The target is a winged helix-turn-helix transcriptional regulator from unclassified Euryarchaeota, possibly a single domain of it.

Target sequence: MRILERHILLLKTVRKEEPIGIIRLSELLKLPEHKVRYSLRILQQDGIIDPTPEGAVTTPKVREFLAELTESLEHFSTAVSTLRETLK

Starting nanobody, numbered sequentially along the chain: QVQLQESGGGLVQAGGSLRLSCAASGYTFSIIMMGWYRQAPGKEREFVAAITTRGRTYYADSVKGRFTISRDNAKNTVYLQMNSLKPEDTAVYYCAAATWDRDGFGYWGQGTQVTVSS

Predicted starting complex, target first:
């Protein structure tokens, strides 16, 4: 959960501030640089973020990723709501 | 540790072509992007071209349409094909590599001289 939240927060920050580097991301997110590097590596391996000579940027794949994530979160939210209703 | 070795520089007449090569060795799995910078006498080092490990390319406006960067991932080598060369392309060309270990290009070659005569 915390790792996914970090990836999402970092991704949103890159999308807003791109192109952006590790030091600036660490400052804006108030995260240690090693956590920023880890998230960048994972997101780049999946093709969601890409390096440029001026820093990290999002790719067109980000739209597909966010749509899939939103759908997954909706299903999770529905499941949680259903479970909570059974407790009433 | 990443080491970079350039080759292919030299003297060429205006309108001619050269192909630069840069071979990477060491911990090459950490490389996310490789590229070329150049520095003319009395000027600051300037960006020329870059290519990511997934093949996305970037070019300075001054070289678009004339220079092509390419990559051979199997050999950890990048190439810069320079066509329609002009005297203003005269510079020392440096190969560079980026990793997520730090911002920007953290690894540099020794440079190779390209001289374009009229």
């Amino acid at each position: 959960m915390r790792i996914l939240e970090r990836h999402i927060l970092l991704l949103k920050t890159v999308r807003k501030e791109e192109p952006i580097g590790i030091i600036r991301l660490s400052e804006l997110l108030k995260l240690p640089e090693h956590k920023v590097r880890y998230s960048l590596r994972i997101l780049q391996q999946d093709g969601i973020i890409d390096p440029t000579p001026e820093g990290a940027v999002t790719t067109p794949k980000v739209r597909e990723f966010l749509a899939e994530l939103t759908e997954s979160l909706e299903h999770f939210s529905t499941a949680v709501s259903t479970l909570r209703e059974t407790l009433k | 540790q990443v080491q970079l070795q350039e080759s292919g520089g030299g003297l060429v007449q205006a309108g001619g072509s050269l192909r630069l090569s840069c071979a990477a060795s060491g911990y090459t799995f950490s490389i996310i992007m490789m590229g070329w910078y150049r520095q003319a006498p009395g000027k600051e080092r300037e960006f020329v071209a870059a290519i990511t490990t997934r093949g996305r390319t970037y070019y300075a406006d001054s070289v678009k349409g004339r220079f092509t960067i390419s990559r051979d991932n199997a050999k950890n080598t990048v190439y810069l094909q320079m066509n329609s060369l002009k005297p203003e392309d005269t510079a020392v060309y440096y190969c560079a590599a980026a990793t997520w270990d730090r911002d920007g290009f953290g690894y540099w070659g020794q440079g190779t001289q390209v001289t374009v005569s009229s």

Nothing here was measured: all structures and outcomes are computed predictions.

The first step was I32A, in CDR1 of the binder, where the isoleucine packed on target P51. The predicted result was a large loss in affinity. The variant could not be placed confidently on the target, probably because alanine is too short to cover the proline ring.

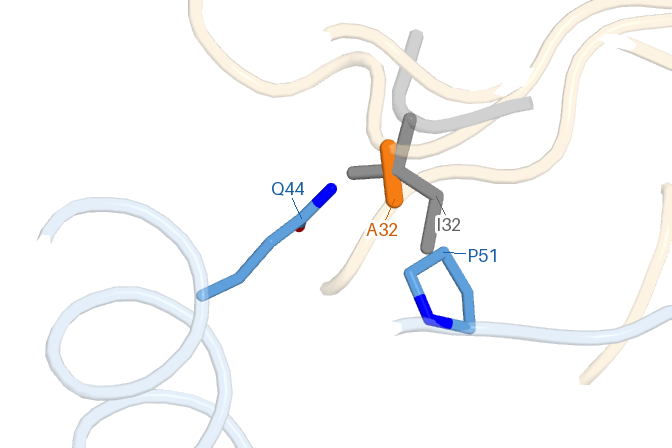
I32A near target Q44 and P51, with the old side chain gray, the new one orange and target residues blue. These views use one predicted model apiece and draw its polar contacts as dashes; the discussion ignores those that don't recur across predictions.

The next step paired R54L in CDR2 with F105K in CDR3. Binder R54 formed a salt bridge with target D50, and F105 lay against target P53. Grafting both onto the starting design greatly loosened its predicted grip. No reliable pose emerged; losing the charge pair or putting a charge beside the proline could each explain that.

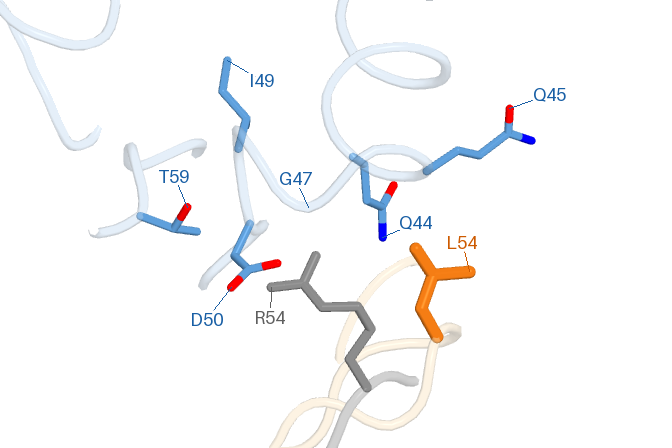
R54L with target Q44, Q45, G47, I49, D50 and T59.

Y58H in CDR2 was then combined with R102M in CDR3. Binder Y58 hydrogen-bonded to the backbone of target P51 and packed on target T52 and P53, while R102 grazed target I22 and R37. The prediction placed the pair far below the starting design. The binding mode was uncertain, and neither change could be singled out.

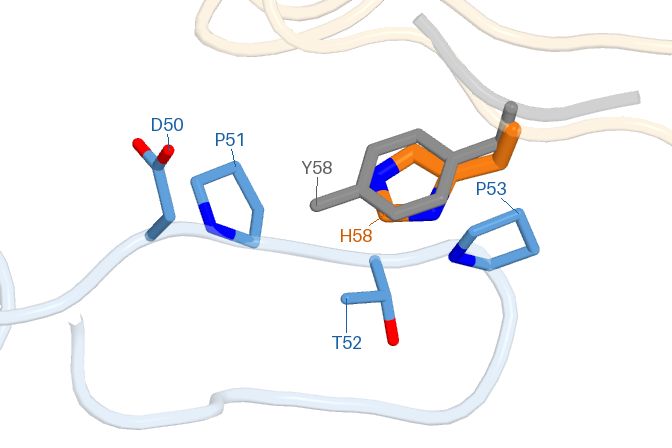
Y58H with target D50, P51, T52 and P53.

R102G and D103H came together in CDR3. Beside the lightly engaged R102, binder D103 packed on target G21 and I22 and hydrogen-bonded to the backbone of I22 and I23. Predicted engagement of the target waned sharply, and no dependable pose was found. Aspartate suits exposed backbone NH groups, which histidine may have served poorly, though glycine could also have slackened the loop.

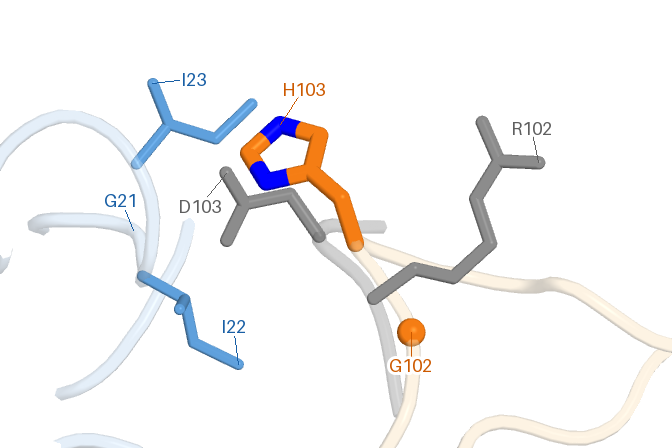
D103H and R102G with target G21, I22 and I23.

D101R reversed the charge of a CDR3 residue that just brushed target R37. The modelled interaction lost strength against the starting design. Its geometry was unresolved, but repulsion from the target helix carrying R37 and R41 is a plausible cause.

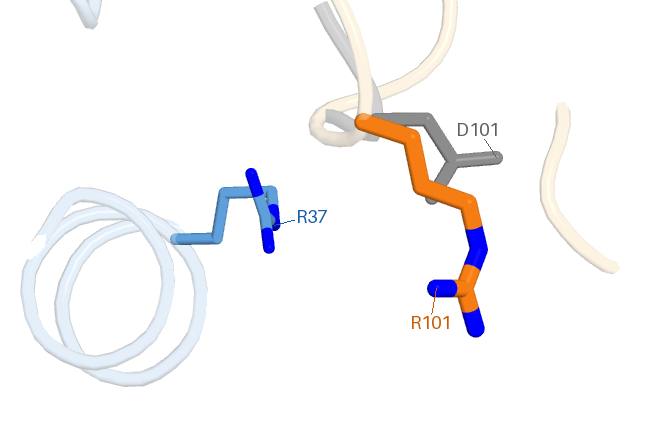
D101R with target R37.

R56K changed a CDR2 arginine in marginal contact with target D50. The model's read was a probable gain in affinity, and this became the current lead. The lysine made no lasting target contact, but binder R54 gained a hydrogen bond to the backbone of target Q45. The benefit may therefore have been indirect, with a neighbor settling differently.

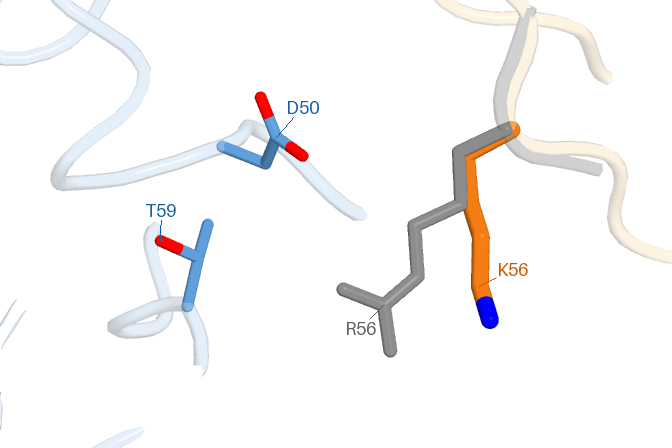
R56K with target D50 and T59.

The following step joined M33L in CDR1 to R54G. Binder M33 rested on target P51, T52 and P53, and R54 now hydrogen-bonded to the backbone of target Q44 and Q45. Adding both to the current lead weakened its predicted hold considerably. No trustworthy pose remained. Glycine cannot replace arginine's long-reaching hydrogen bonds, although the leucine may have contributed.

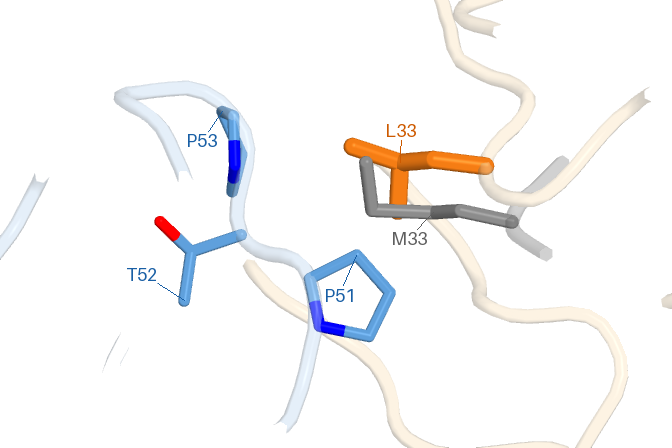
M33L with target P51, T52 and P53.

M33L was next paired with K56N, changing the methionine over target P51 to P53 and a lysine with no persistent contact. This variant was predicted to fall below the current lead. It lacked a convincing pose, and the contacts did not reveal which change was responsible.

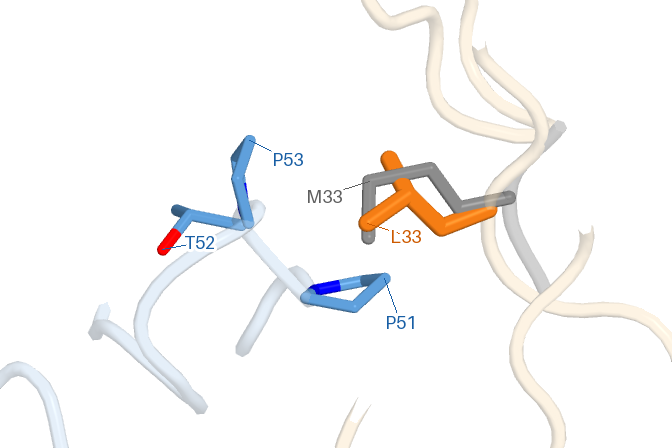
M33L beside target P51, T52 and P53.

Another step combined M33L with D101Q. In the current lead, binder M33 covered the same target stretch and D101 formed a salt bridge with target R41. Predicted engagement intensified, and both changes were carried forward. L33 packed on target T52 and P53, while Q101 only skimmed target I22 and R37. The contacts did not explain the gain, but the salt bridge appeared dispensable in this combination.

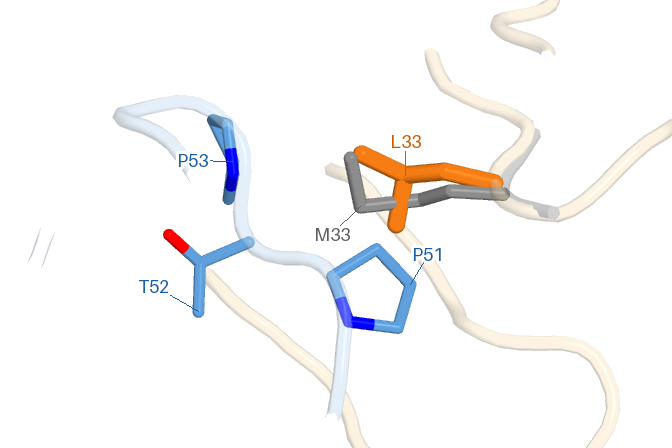
M33L against target P51, T52 and P53.

D103G removed the binder side chain that sat against target G21 and I22 and bonded to the backbone of I22 and I23. The computed interaction was far weaker than that of the current lead, with no credible pose. As a lone change, it suggested that the aspartate anchors CDR3 at the start of this target helix.

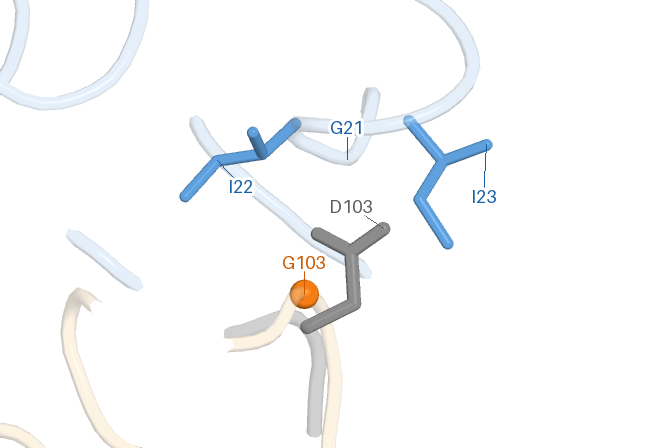
D103G with target G21, I22 and I23.

Q101D and G106S were tried together in CDR3. Binder Q101 lightly touched target I22 and R37, and G106 had no regular contact. The forecast was a steep loss in affinity, and the variant could not be positioned reliably. Serine may have strained a loop that needed glycine, or the restored aspartate may have suited the L33 background poorly.

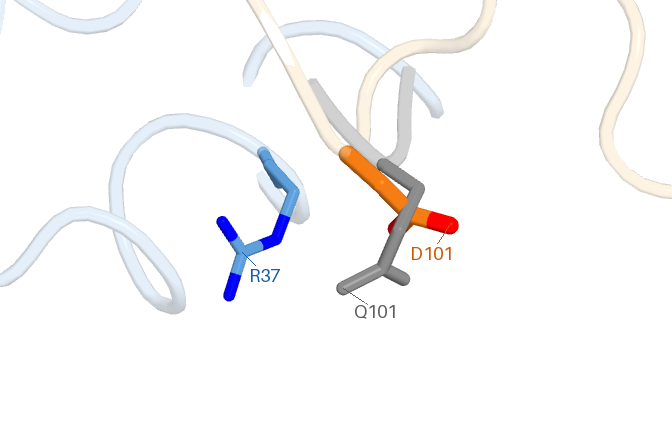
Q101D with target R37.

Y58N replaced the binder ring lying on target T52 and P53. Introducing it into the current lead markedly loosened the predicted grip. No pose was well supported, likely because a small polar amide cannot offer the proline a broad, flat face.

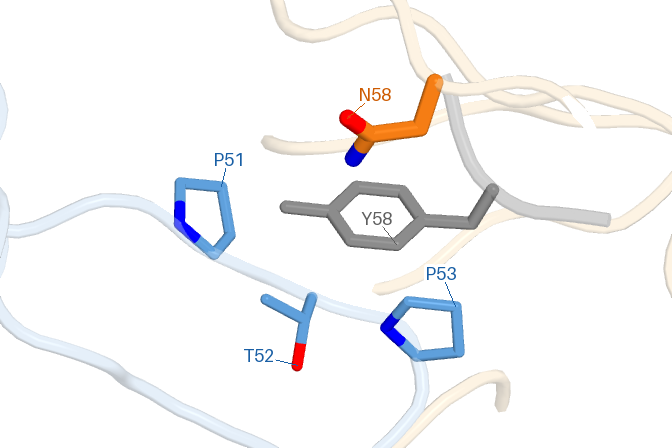
Y58N with target P51, T52 and P53.

Q101I and R102N altered neighboring CDR3 residues that both grazed target I22, with Q101 also brushing target R37. The prediction put the pair well below the current lead and left its placement uncertain. Such light contacts did not account for the drop, so a change in loop shape is one possibility.

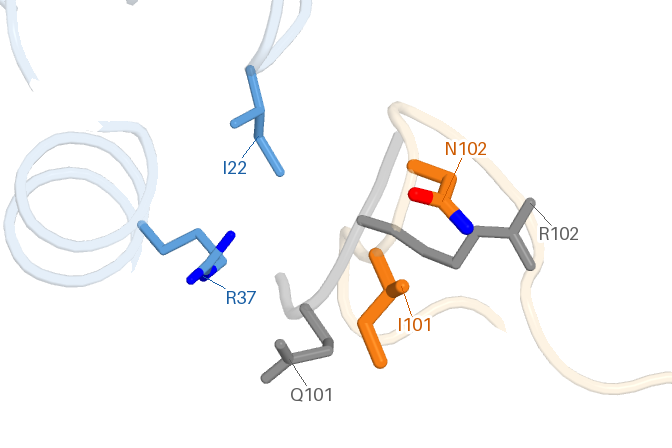
Q101I and R102N, laid onto the earlier design's pose, with target I22 and R37.

T52S and Y58H were combined in CDR2. Binder T52 packed on target P51, and Y58 on target T52 and P53. Modelled engagement increased, and this variant became the current lead. Binder S52 stayed on P51 and added a hydrogen bond to target D50, H58 kept the tyrosine's packing, and L33 now reached P51 too. The smaller residues may have allowed a closer fit, though neither was tested alone. Histidine was evidently acceptable here, so its earlier poor showing may have reflected R102M or the different background.

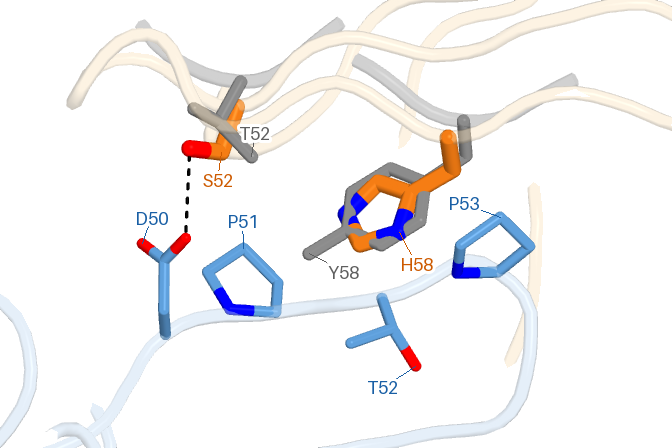
Y58H and T52S with target D50, P51, T52 and P53.

I32L and L33G changed adjacent CDR1 residues, the first packing on target P51 and the second on target P51, T52 and P53. The predicted interaction lost a great deal of strength against the current lead. L32 held no steady contact, G33 only grazed that stretch, and the pose shifted. Binder Y37 picked up packing and a backbone hydrogen bond at target P53, plus a bond to target E54. Meanwhile binder F47 left P53, S52 left P51, and T53 lost its hydrogen bond to target Q44. Stripping away nonpolar bulk probably unseated the binder.

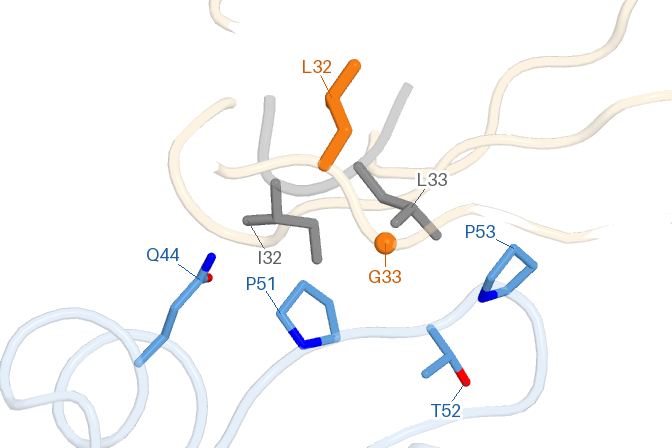
L33G and I32L with target Q44, P51, T52 and P53.

S52A and D103T changed the binder serine that bonded to target D50 and packed on P51, and the aspartate that held the backbone of target I22 and I23. The expected effect was a large loss in affinity. No secure pose was obtained. Alanine lacks the hydroxyl and threonine the carboxylate, so either polar anchor, or both, may have failed.

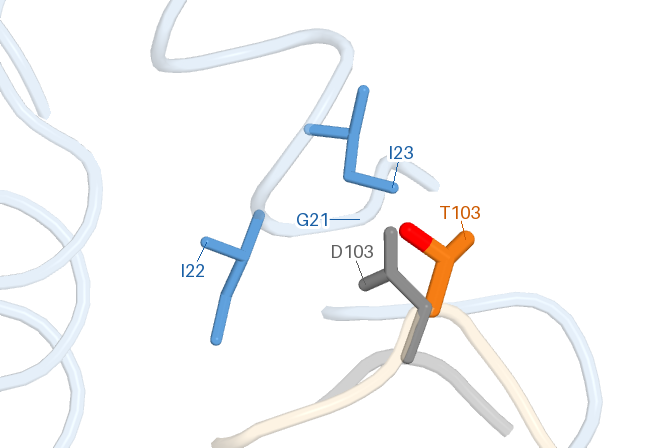
D103T with target G21, I22 and I23.

The best design overall came from the T52S and Y58H step and also carried M33L, R56K and D101Q. It was predicted to bind far better than the start, with moderate confidence in its interface.

Final sequence: QVQLQESGGGLVQAGGSLRLSCAASGYTFSIILMGWYRQAPGKEREFVAAISTRGKTHYADSVKGRFTISRDNAKNTVYLQMNSLKPEDTAVYYCAAATWQRDGFGYWGQGTQVTVSS

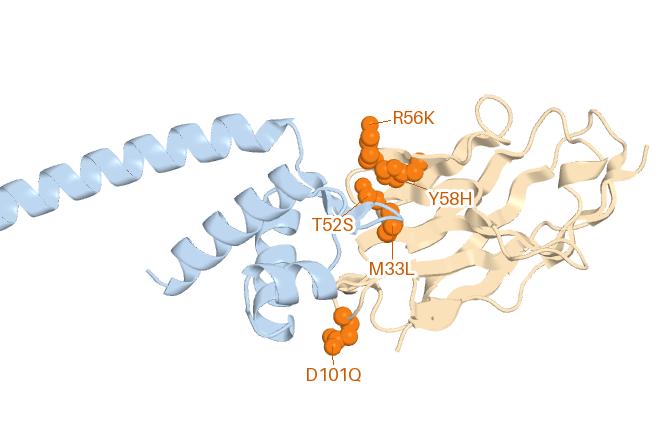
The final complex, with the target pale blue, the binder pale orange and side chains that differ from the start as orange spheres.

The predictions favor a binder that surrounds target P51, T52 and P53 with nonpolar and ring-shaped side chains. That meant isoleucine at binder position 32, leucine or methionine at 33, histidine or tyrosine at 58, and phenylalanine at 47 and 105. Binder W100, which was never varied, spanned target L40, R41, Q44, I49, P51 and A56 in the final model.

Around this core, the favored polar groups were binder D103 for the backbone of target I22 and I23, S52 for target D50, and T53 for target Q44. Lysine was preferred over arginine at binder 56, and glutamine at 101 did well alongside L33.

The predictions argue against alanine at binder 32, asparagine at 58, arginine at 101 and the loss of D103. Replacing binder R54, R102, F105 or G106, or cutting position 33 back to glycine, also fared badly, but only in paired changes, so those warnings are less certain.